Single-residue replacements in a nanobody against a Spirochaetota nucleotidyltransferase domain

The binder covers a largely hydrophobic helical face of the target, together with a neighboring strand and nearby loops that carry acidic side chains. The target is a polymerase beta nucleotidyltransferase domain-containing protein from Spirochaetota, and the sequence used may be a single domain of it. All structures and binding effects described here are model predictions, not experimental findings.

Target sequence: MDIDISRVREFLREKQARRRSRLEERLKQAQEDAGRIIEHFGRRYSPRRIYQWGSLVETRNFSEISDIDIGVEGLSGPEQYFAMLGDAMSMTRFPVDLLELDKLGAETADHIRRRGRLVYERPAAG

Starting nanobody (VHH) sequence: QVQLQESGGGLVQAGGSLRVSCAASGRLSRYTLLAWFRQAPGKEREFLAAMSSYGQIWYGDSVRGRFTISRDYAKNSVDLQLDGLRPEDTAVYYCAALTFKNYGLDVELYEYWGQGTQVTVSS

The predicted pose of the binder on its target:
């Protein structure tokens, strides 16, 4: 036998452990970037609401190709959306999906609200 | 690099309709914004409509509910349905693409342009 099965098994186990460790670090970095982006959005643009969704919320689904998924409501106009997208892209290396829930079909927007996490809400006027 | 090809222009009587189409190819991404502009003789290019890769839609003020943008995601094409056409809608209609991180609706931001398709509306 030219192949040591015990050594092959150990190699595969080590490979899987390294992948898991890389995914954990990647998830941590993505969550940190998303948090900074959301805080920035609230501070600079004061949208009505911000939701986070996708694999940063349902982390069992996180993979090497996962992105940062953010939904927003209550922007003042298209210029604000584009400014926010540009800011987010400059604050992270992860792909960013920024969706205006007001501009989506109701079913899709409702799905994001239900499966996502509300992470910012504009303070009440009084 | 992005390549854009418009089609569907022509001559139509006032009150009529046309559909103009933009075939897009090349290095498209999730951040690509496809837009329609027009330029009438002696005027600046005017924003009509844009669509993000996610299906978000923005219309310019001049559209006033008469034009409808749509996209075939499988073909990476964007169409503009022109209804209720008037002589003042006579213009060259341009498809444009924006792939820069400085996104927006202003004409100056768009890097890639088609050659345009002429729409002429007779009284």
């Amino acid at each position: 036998m030219d192949i040591d099965i015990s050594r092959v098994r150990e190699f595969l186990r080590e490979k899987q452990a390294r992948r898991r460790s890389r995914l954990e670090e990647r998830l941590k970095q993505a969550q940190e970037d998303a948090g900074r982006i959301i805080e920035h959005f609230g501070r600079r643009y004061s949208p009505r609401r911000i939701y986070q969704w996708g694999s940063l919320v349902e982390t069992r689904n996180f993979s090497e190709i996962s992105d940062i998924d953010i939904g927003v409501e209550g922007l003042s106009g298209p210029e604000q959306y584009f400014a926010m997208l540009g800011d987010a892209m400059s604050m992270t290396r992860f792909p960013v999906d920024l969706l205006e829930l007001d501009k989506l079909g109701a079913e899709t927007a409702d799905h994001i609200r239900r499966r996502g996490r509300l992470v910012y809400e504009r303070p009440a006027a009084g | 690099q992005v390549q854009l090809q418009e089609s569907g222009g022509g001559l139509v009587q006032a009150g009529g309709s046309l559909r103009v189409s933009c075939a897009a190819s090349g290095r498209l991404s999730r951040y690509t914004l496809l837009a329609w502009f027009r330029q009438a003789p002696g005027k600046e290019r005017e924003f009509l409509a844009a669509m993000s890769s996610y299906g978000q839609i923005w219309y310019g003020d001049s559209v006033r509910g008469r034009f409808t943008i749509s996209r075939d995601y499988a073909k990476n094409s964007v169409d503009l349905q022109l209804d209720g056409l008037r002589p003042e809608d006579t213009a060259v209609y341009y498809c444009a693409a924006l792939t820069f991180k400085n996104y927006g609706l202003d004409v100056e931001l768009y890097e890639y342009w088609g050659q345009g398709t002429q729409v002429t509306v007779s009284s």

Residues are numbered sequentially along each chain, not by an antibody scheme. In the starting model, binder R30 in CDR1 forms salt bridges with target D67 and D97, while binder Y31 lies against target L85 and M89 and hydrogen-bonds to the backbone of target V96. In CDR2, binder Y54 and Q56 meet the strand around target L99, and binder W58 covers target P78, Y81 and F82. Binder L33, Y103 and L105 also touch target F82, and binder K101 touches target M89. Each trial makes one replacement in the binder and is compared with the reference, the best design up to that point.

1. The predicted effect of S53R on binding is detrimental. Binder S53, in CDR2, has no steady contact with the target, and the arginine variant yields no reliable model of the complex. No lost contact explains the result, although a long, charged side chain may be hard to accommodate within this loop. The starting design remains the reference.

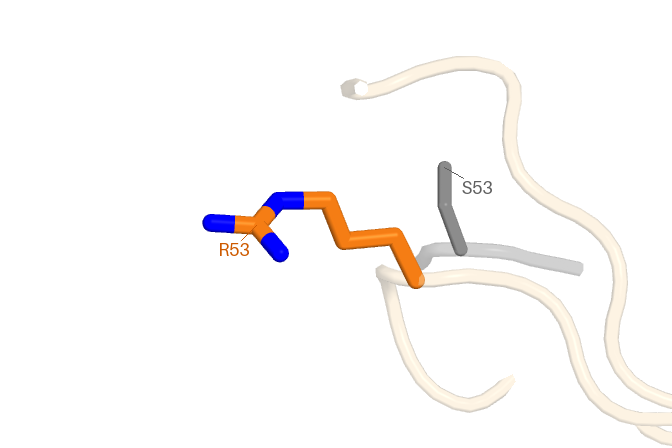
Close-up of S53R, with the old side chain gray and the new one orange; target residues, blue in these close-ups, are too distant to be drawn here. Throughout, dashed lines are the polar contacts of just the one model drawn; the text follows the consensus of the predictions, so the two can differ.

2. With L105G, predicted affinity improves greatly over the reference. Binder L105, in CDR3, rests against target P78 and F82, whereas the glycine makes no lasting contact and the binder settles into a shifted pose. Binder L98 and F100 now reach target F82, while binder W58 and Y103 leave it, and binder Q56 trades its packing against target Y81 for target E100. Removing the leucine may let the binder seat itself better around F82, so that a lost contact buys a better overall fit. L105G is carried forward.

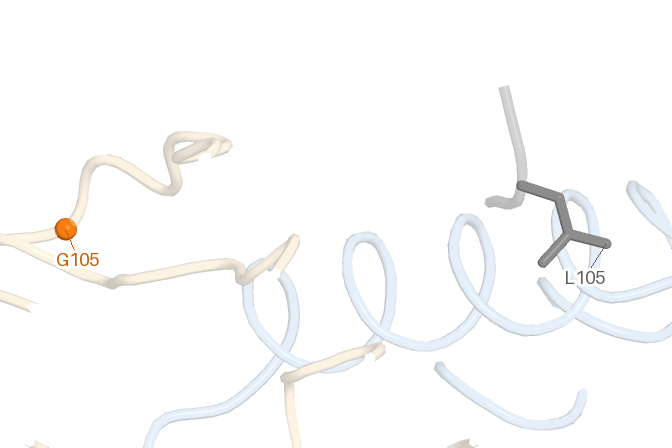
Close-up of L105G, with the old binder laid onto the new pose and no target residue near enough to be drawn.

3. The next replacement is Y31N, and the binder's modelled hold on the target becomes much looser. The asparagine in CDR1 still touches target L85 and M89, but it lacks the tyrosine's hydrogen bond to the backbone of target V96. Binder F100 takes over from binder N102 against target M89, and binder Q56 returns to target Y81. Asparagine is probably too short to lie along the helix and reach the strand at the same time. The reference keeps Y31.

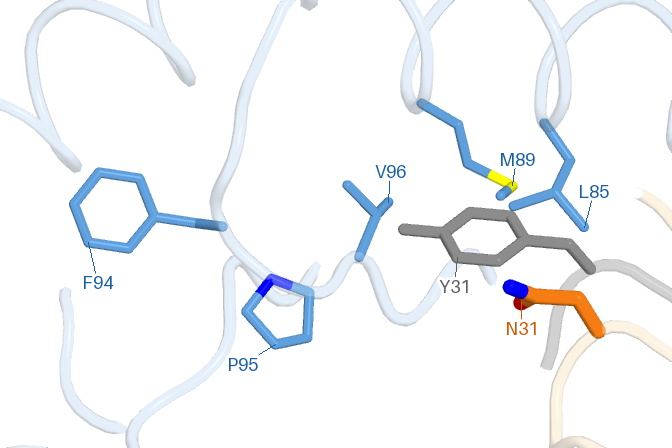
Close-up of Y31N with target L85, M89, F94, P95 and V96.

4. Per the model, binding after L98G moves sharply downward relative to the reference. Binder L98, in CDR3, lies against target F82, and with glycine in its place no dependable pose emerges. Deleting the side chain presumably leaves a gap beside the aromatic ring and may also make the loop more flexible. The replacement is discarded.

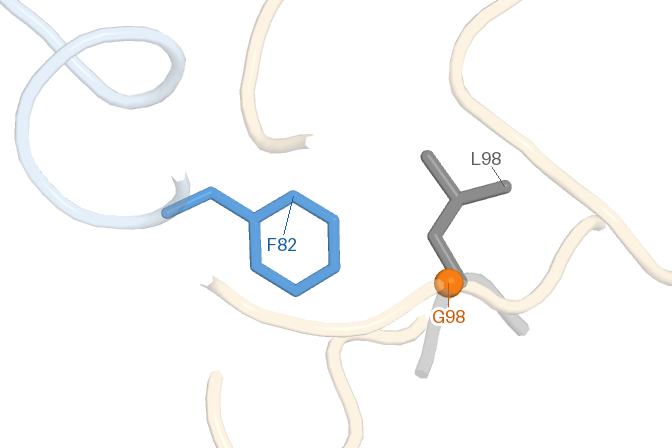
Close-up of L98G with target F82, the variant laid onto the earlier design's pose.

5. The Y31L variant is predicted to bind far more weakly than the reference. The complex cannot be modelled with confidence, so no contacts can be assigned to the leucine. It could in principle suit target L85 and M89, but its side chain cannot hydrogen-bond to the backbone of target V96. Taken with Y31N, this suggests that the site needs both reach and a polar tip. Tyrosine stays.

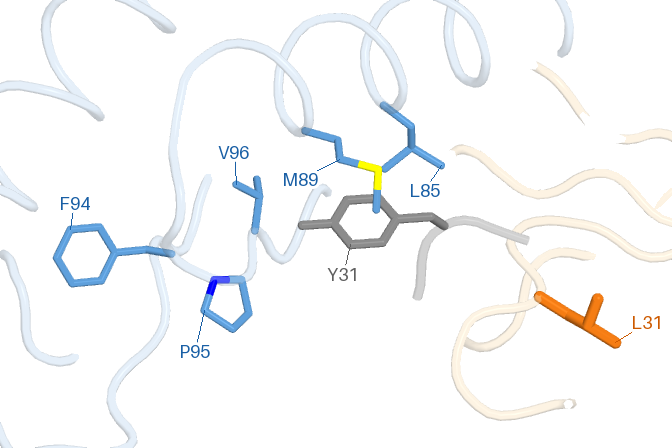
Close-up of Y31L with target L85, M89, F94, P95 and V96, the variant laid onto the earlier design's pose.

6. The computed effect of W58V on binding is strongly detrimental. In the reference, this CDR2 tryptophan spans target G77, P78, Y81 and K103, while the valine variant has no trustworthy pose. A small, branched side chain is unlikely to replace the broad indole surface that bridges the helix and the nearby loop. The reference is unchanged.

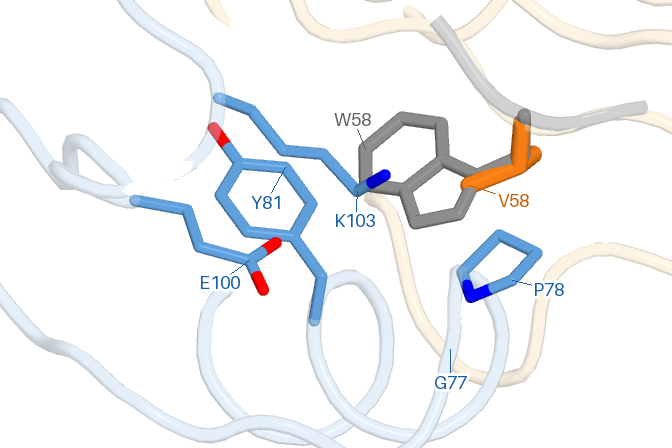
Close-up of W58V with target G77, P78, Y81, E100 and K103, the variant laid onto the earlier design's pose.

7. With N102K, modelled affinity improves over the reference. Binder N102, in CDR3, only leans against target M89. The lysine keeps that contact and adds hydrogen bonds to the backbone of target M89 and T92, where the helix gives way to a loop. Helix ends often expose carbonyl oxygens, and a long side chain tipped with a positive amine is well suited to reach them, which plausibly explains the gain. N102K joins L105G in the reference.

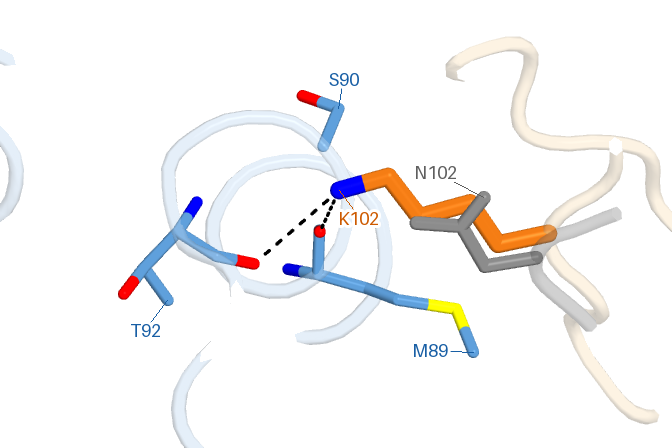
Close-up of N102K with target M89, S90 and T92.

8. The replacement S52A tightens the binder's predicted hold on the target. Both serine and alanine at this CDR2 position touch target Y81, and the contacts that change lie nearby. Binder Q56 moves its hydrogen bond from the backbone of target E100 to that of target L98, binder I57 forms a backbone-to-backbone hydrogen bond with target K103, and binder W58 gains contact with target E100. A small nonpolar group may sit more comfortably than a hydroxyl against the tyrosine ring, allowing the loop to settle closer. S52A is carried forward.

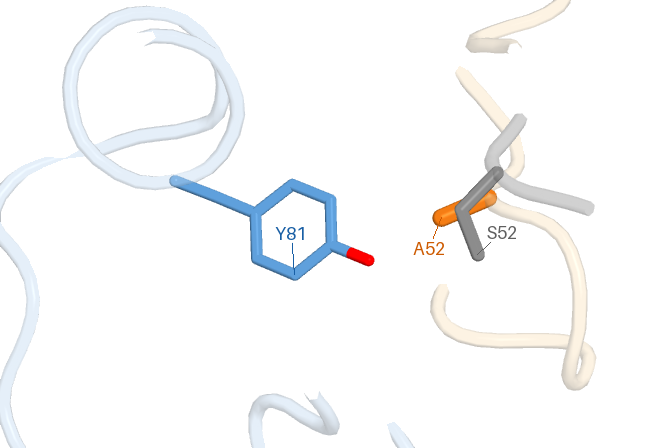
Close-up of S52A with target Y81.

9. After L98Q, computed binding moves far downward from the reference. As with glycine at this binder position, no credible pose is obtained. Glutamine retains much of the leucine's bulk but would bring a polar amide up to target F82. The glycine and glutamine results together suggest that the position needs hydrophobic character as well as volume. Leucine is retained.

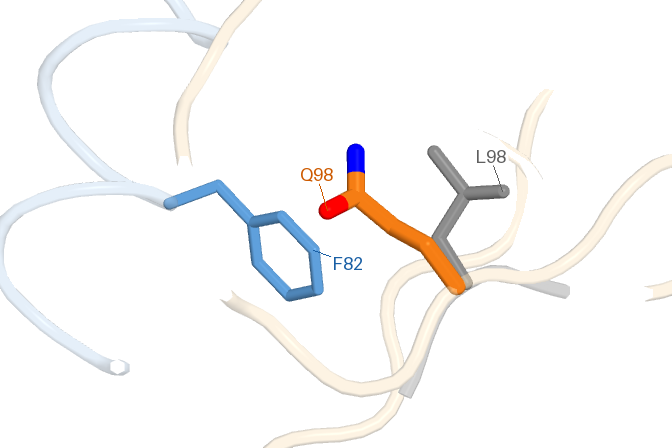
Close-up of L98Q with target F82, the variant laid onto the earlier design's pose.

10. The F100I variant is expected to bind much more weakly than the reference. Binder F100, in CDR3, lies against target F82 and G86, whereas isoleucine touches target F82, L85 and M89. Elsewhere, binder R30 loses contact with target P95, and binder Q56 with target E100. Glycine leaves a shallow, open patch on a helix, which a flat ring probably covers better than a branched aliphatic group does. The replacement is not kept.

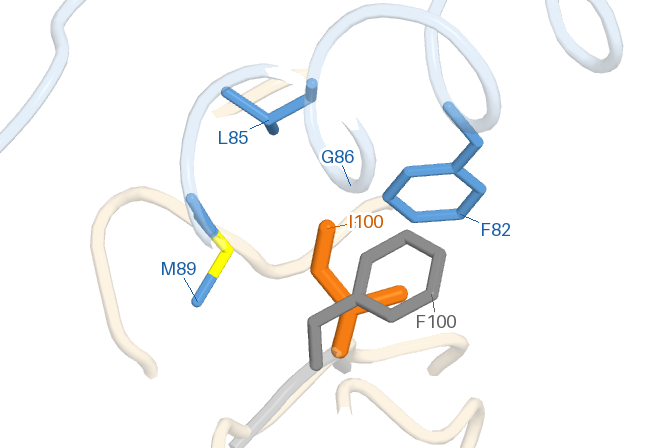
Close-up of F100I with target F82, L85, G86 and M89.

11. The predicted effect of I57H on binding is essentially neutral. Binder I57, in CDR2, engages target K103 through a main-chain hydrogen bond, while the histidine only grazes that residue. Binder W58 exchanges packing against target E100 for a hydrogen bond to it, and binder Q56 loses contact with target E100 and L104. These changes may offset one another, or each may matter little. The reference keeps I57.

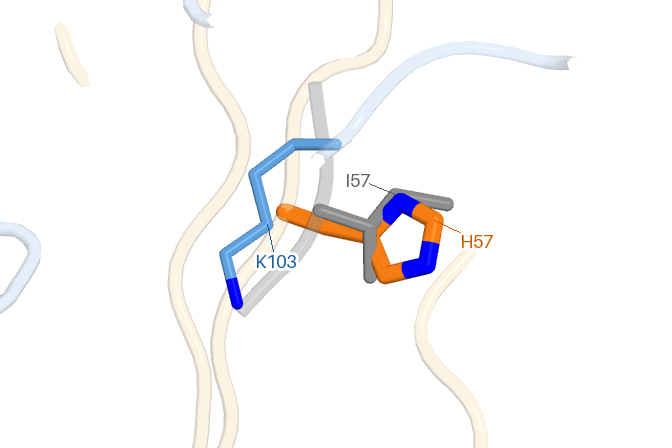
Close-up of I57H with target K103.

12. With F100L, computed affinity diminishes versus the reference. The leucine touches target F82 and L85 but, like isoleucine, misses target G86. Binder Q56 again loses contact with target E100, while binder W58 gains a hydrogen bond to it. The penalty is smaller than for isoleucine, perhaps because leucine branches at the same carbon as phenylalanine, but both results point to a preference for the ring. Phenylalanine stays.

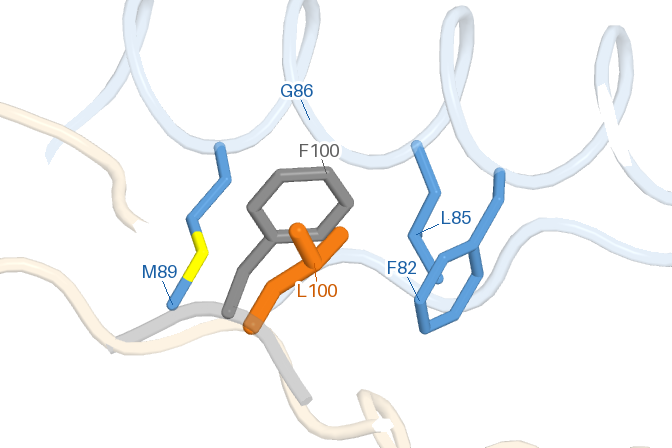
Close-up of F100L with target F82, L85, G86 and M89.

13. The replacement Y31K loosens the binder's modelled hold on the target. Lysine preserves the contacts with target L85 and M89 and the hydrogen bond to the backbone of target V96, and it adds a salt bridge with target D97. However, the adjacent binder R30 loses its salt bridge with target D67 and its contact with target P95. Binder Q56 also leaves target E100, while binder F100 gains target L85 and M89. Length and a donor tip may explain why lysine suffers less than asparagine or leucine, but its charge appears to disturb the neighboring arginine. Y31 is retained.

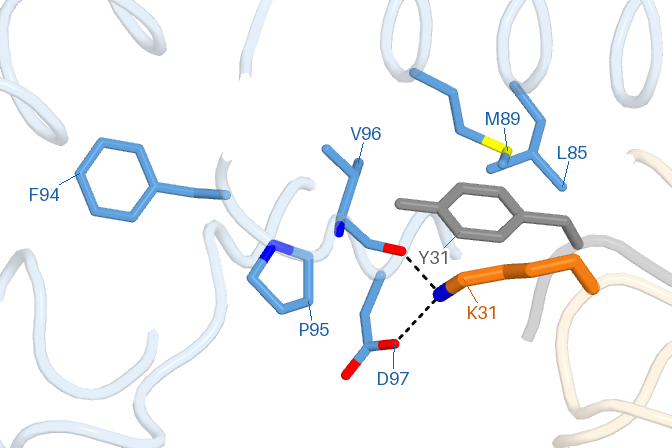
Close-up of Y31K with target L85, M89, F94, P95, V96 and D97.

14. Per the model, binding after I57D moves neither clearly up nor down. The aspartate makes only glancing contact with target K103, forming no salt bridge despite the opposite charges. The main-chain hydrogen bond to that residue is lost, as is the hydrogen bond from binder Q56 to target Y81. With histidine also tolerated, side-chain identity seems to matter little here. The reference stands.

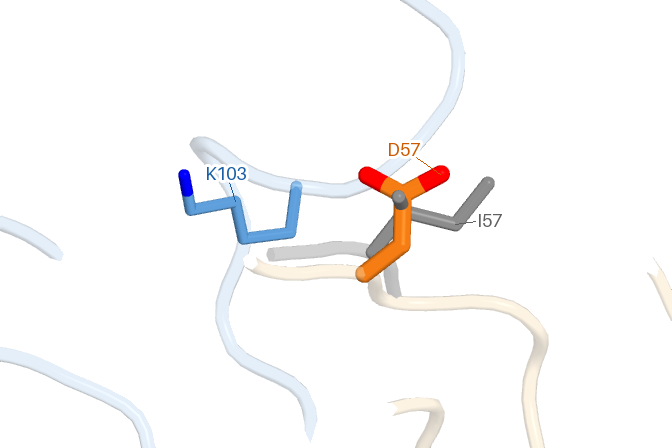
Close-up of I57D with target K103.

15. The R30I variant is predicted to bind far more weakly than the reference. Isoleucine keeps the contact with target P95 but cannot form the arginine's salt bridges with target D67 and D97. CDR2 also loses the hydrogen bond from binder I57 to target K103 and the packing of binder Q56 and W58 against target E100. A new hydrogen bond from binder W58 to target E100 and a contact between binder F100 and target M89 evidently do not compensate. Leaving the acidic pair without a positive partner is the likely main cost. Arginine stays.

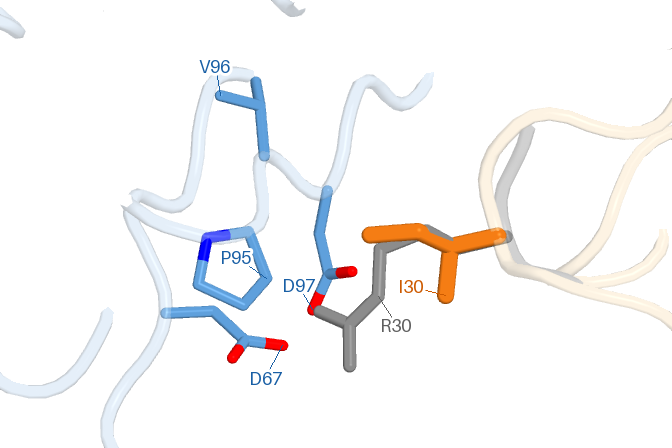
Close-up of R30I with target D67, P95, V96 and D97.

16. The computed effect of R30L on binding is detrimental. Leucine holds no steady contact with the target, so the salt bridges and the contact with target P95 all disappear. Binder Q56, W58 and F100 change much as they do with isoleucine, but binder I57 keeps its hydrogen bond. The contacts do not clearly explain why the loss is milder, though both variants support a need for positive charge here. The reference keeps R30.

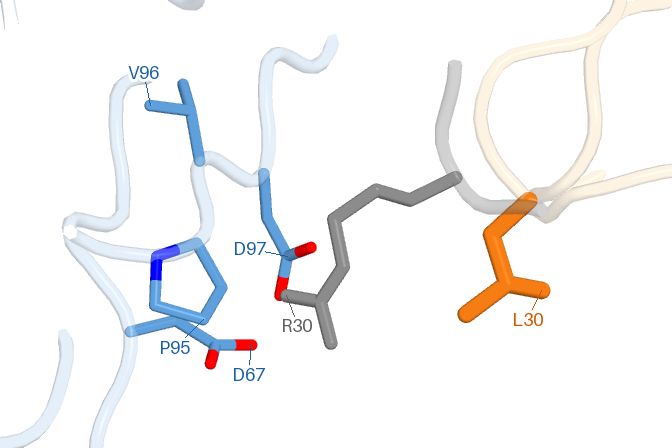
Close-up of R30L with target D67, P95, V96 and D97.

17. With L109M, predicted affinity stays about that of the reference. Leucine and methionine at this CDR3 position both rest against target F82, and in the variant binder F100 additionally touches target L85 and M89. One medium-sized hydrophobic side chain seems to serve as well as the other, and the added contacts bring no evident benefit. The replacement is not adopted.

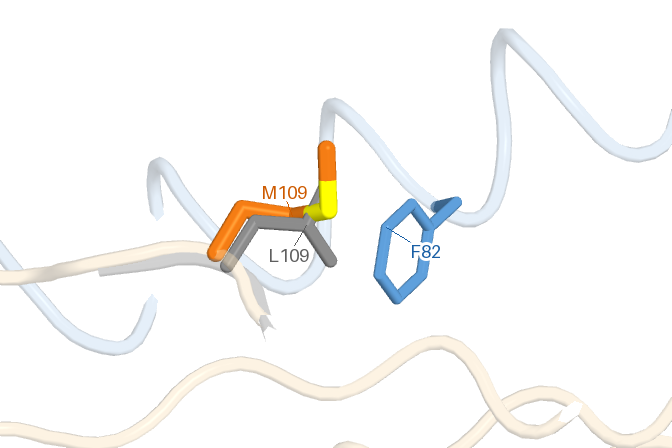
Close-up of L109M with target F82.

18. The replacement A52M makes the binder's expected hold on the target much looser. Methionine still touches target Y81, while binder W58 loses contact with target G77 and gains a hydrogen bond to target E100. These modest changes do not by themselves explain so large a loss. Given that alanine also outperforms serine, the space beside Y81 probably suits a small nonpolar group, and methionine may crowd it. Alanine is retained.

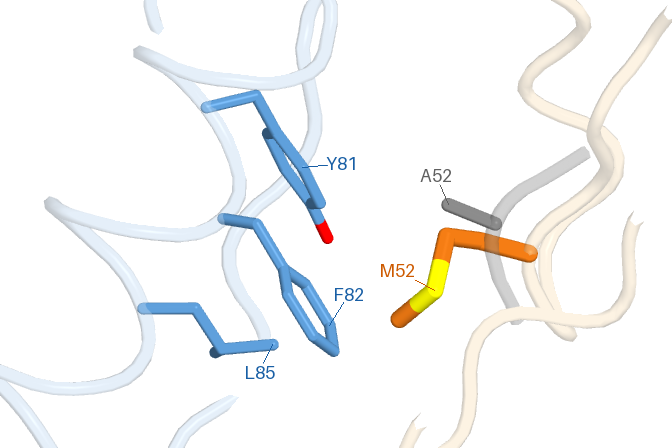
Close-up of A52M with target Y81, F82 and L85.

The best design overall is the reference established in trial 8, carrying S52A, N102K and L105G. It is predicted to bind far better than the starting design, and its interface is modelled with confidence.

Final sequence: QVQLQESGGGLVQAGGSLRVSCAASGRLSRYTLLAWFRQAPGKEREFLAAMASYGQIWYGDSVRGRFTISRDYAKNSVDLQLDGLRPEDTAVYYCAALTFKKYGGDVELYEYWGQGTQVTVSS

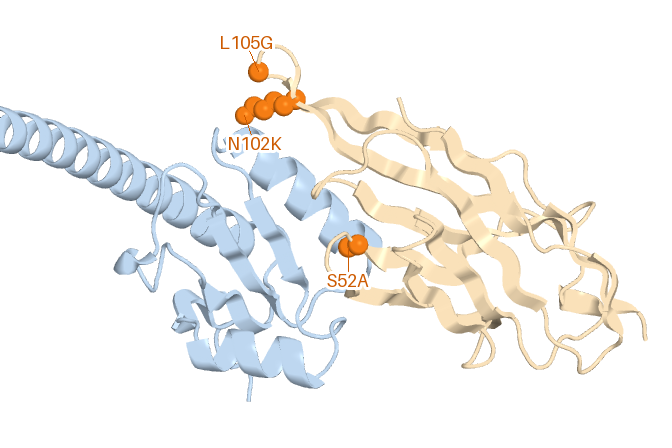
The whole final complex, with the target pale blue, the binder pale orange and the side chains that differ from the start shown as orange spheres.

The predictions favor a binder that surrounds target F82 with hydrophobic side chains and covers the adjoining helix with aromatic ones. This means leucine at binder position 98, phenylalanine at 100 over target G86, tryptophan at 58 across target P78 and Y81, and leucine or methionine at 109. Small residues are preferred at two binder positions: alanine at 52, beside target Y81, and glycine at 105, which appears to permit the better pose.

Around this core, the predictions favor long side chains with polar tips. Binder R30 pairs with target D67 and D97, binder Y31 links target L85 and M89 to the backbone of target V96, and binder K102 reaches the target backbone at the end of the helix. Binder Y54 and Q56 also engage the strand but are not varied, and binder position 57 tolerates both histidine and aspartate. The changes to avoid are bulk at binder position 52, arginine at 53, nonpolar residues in place of R30, a polar residue or glycine at 98, and the loss of the ring at 31, 58 or 100.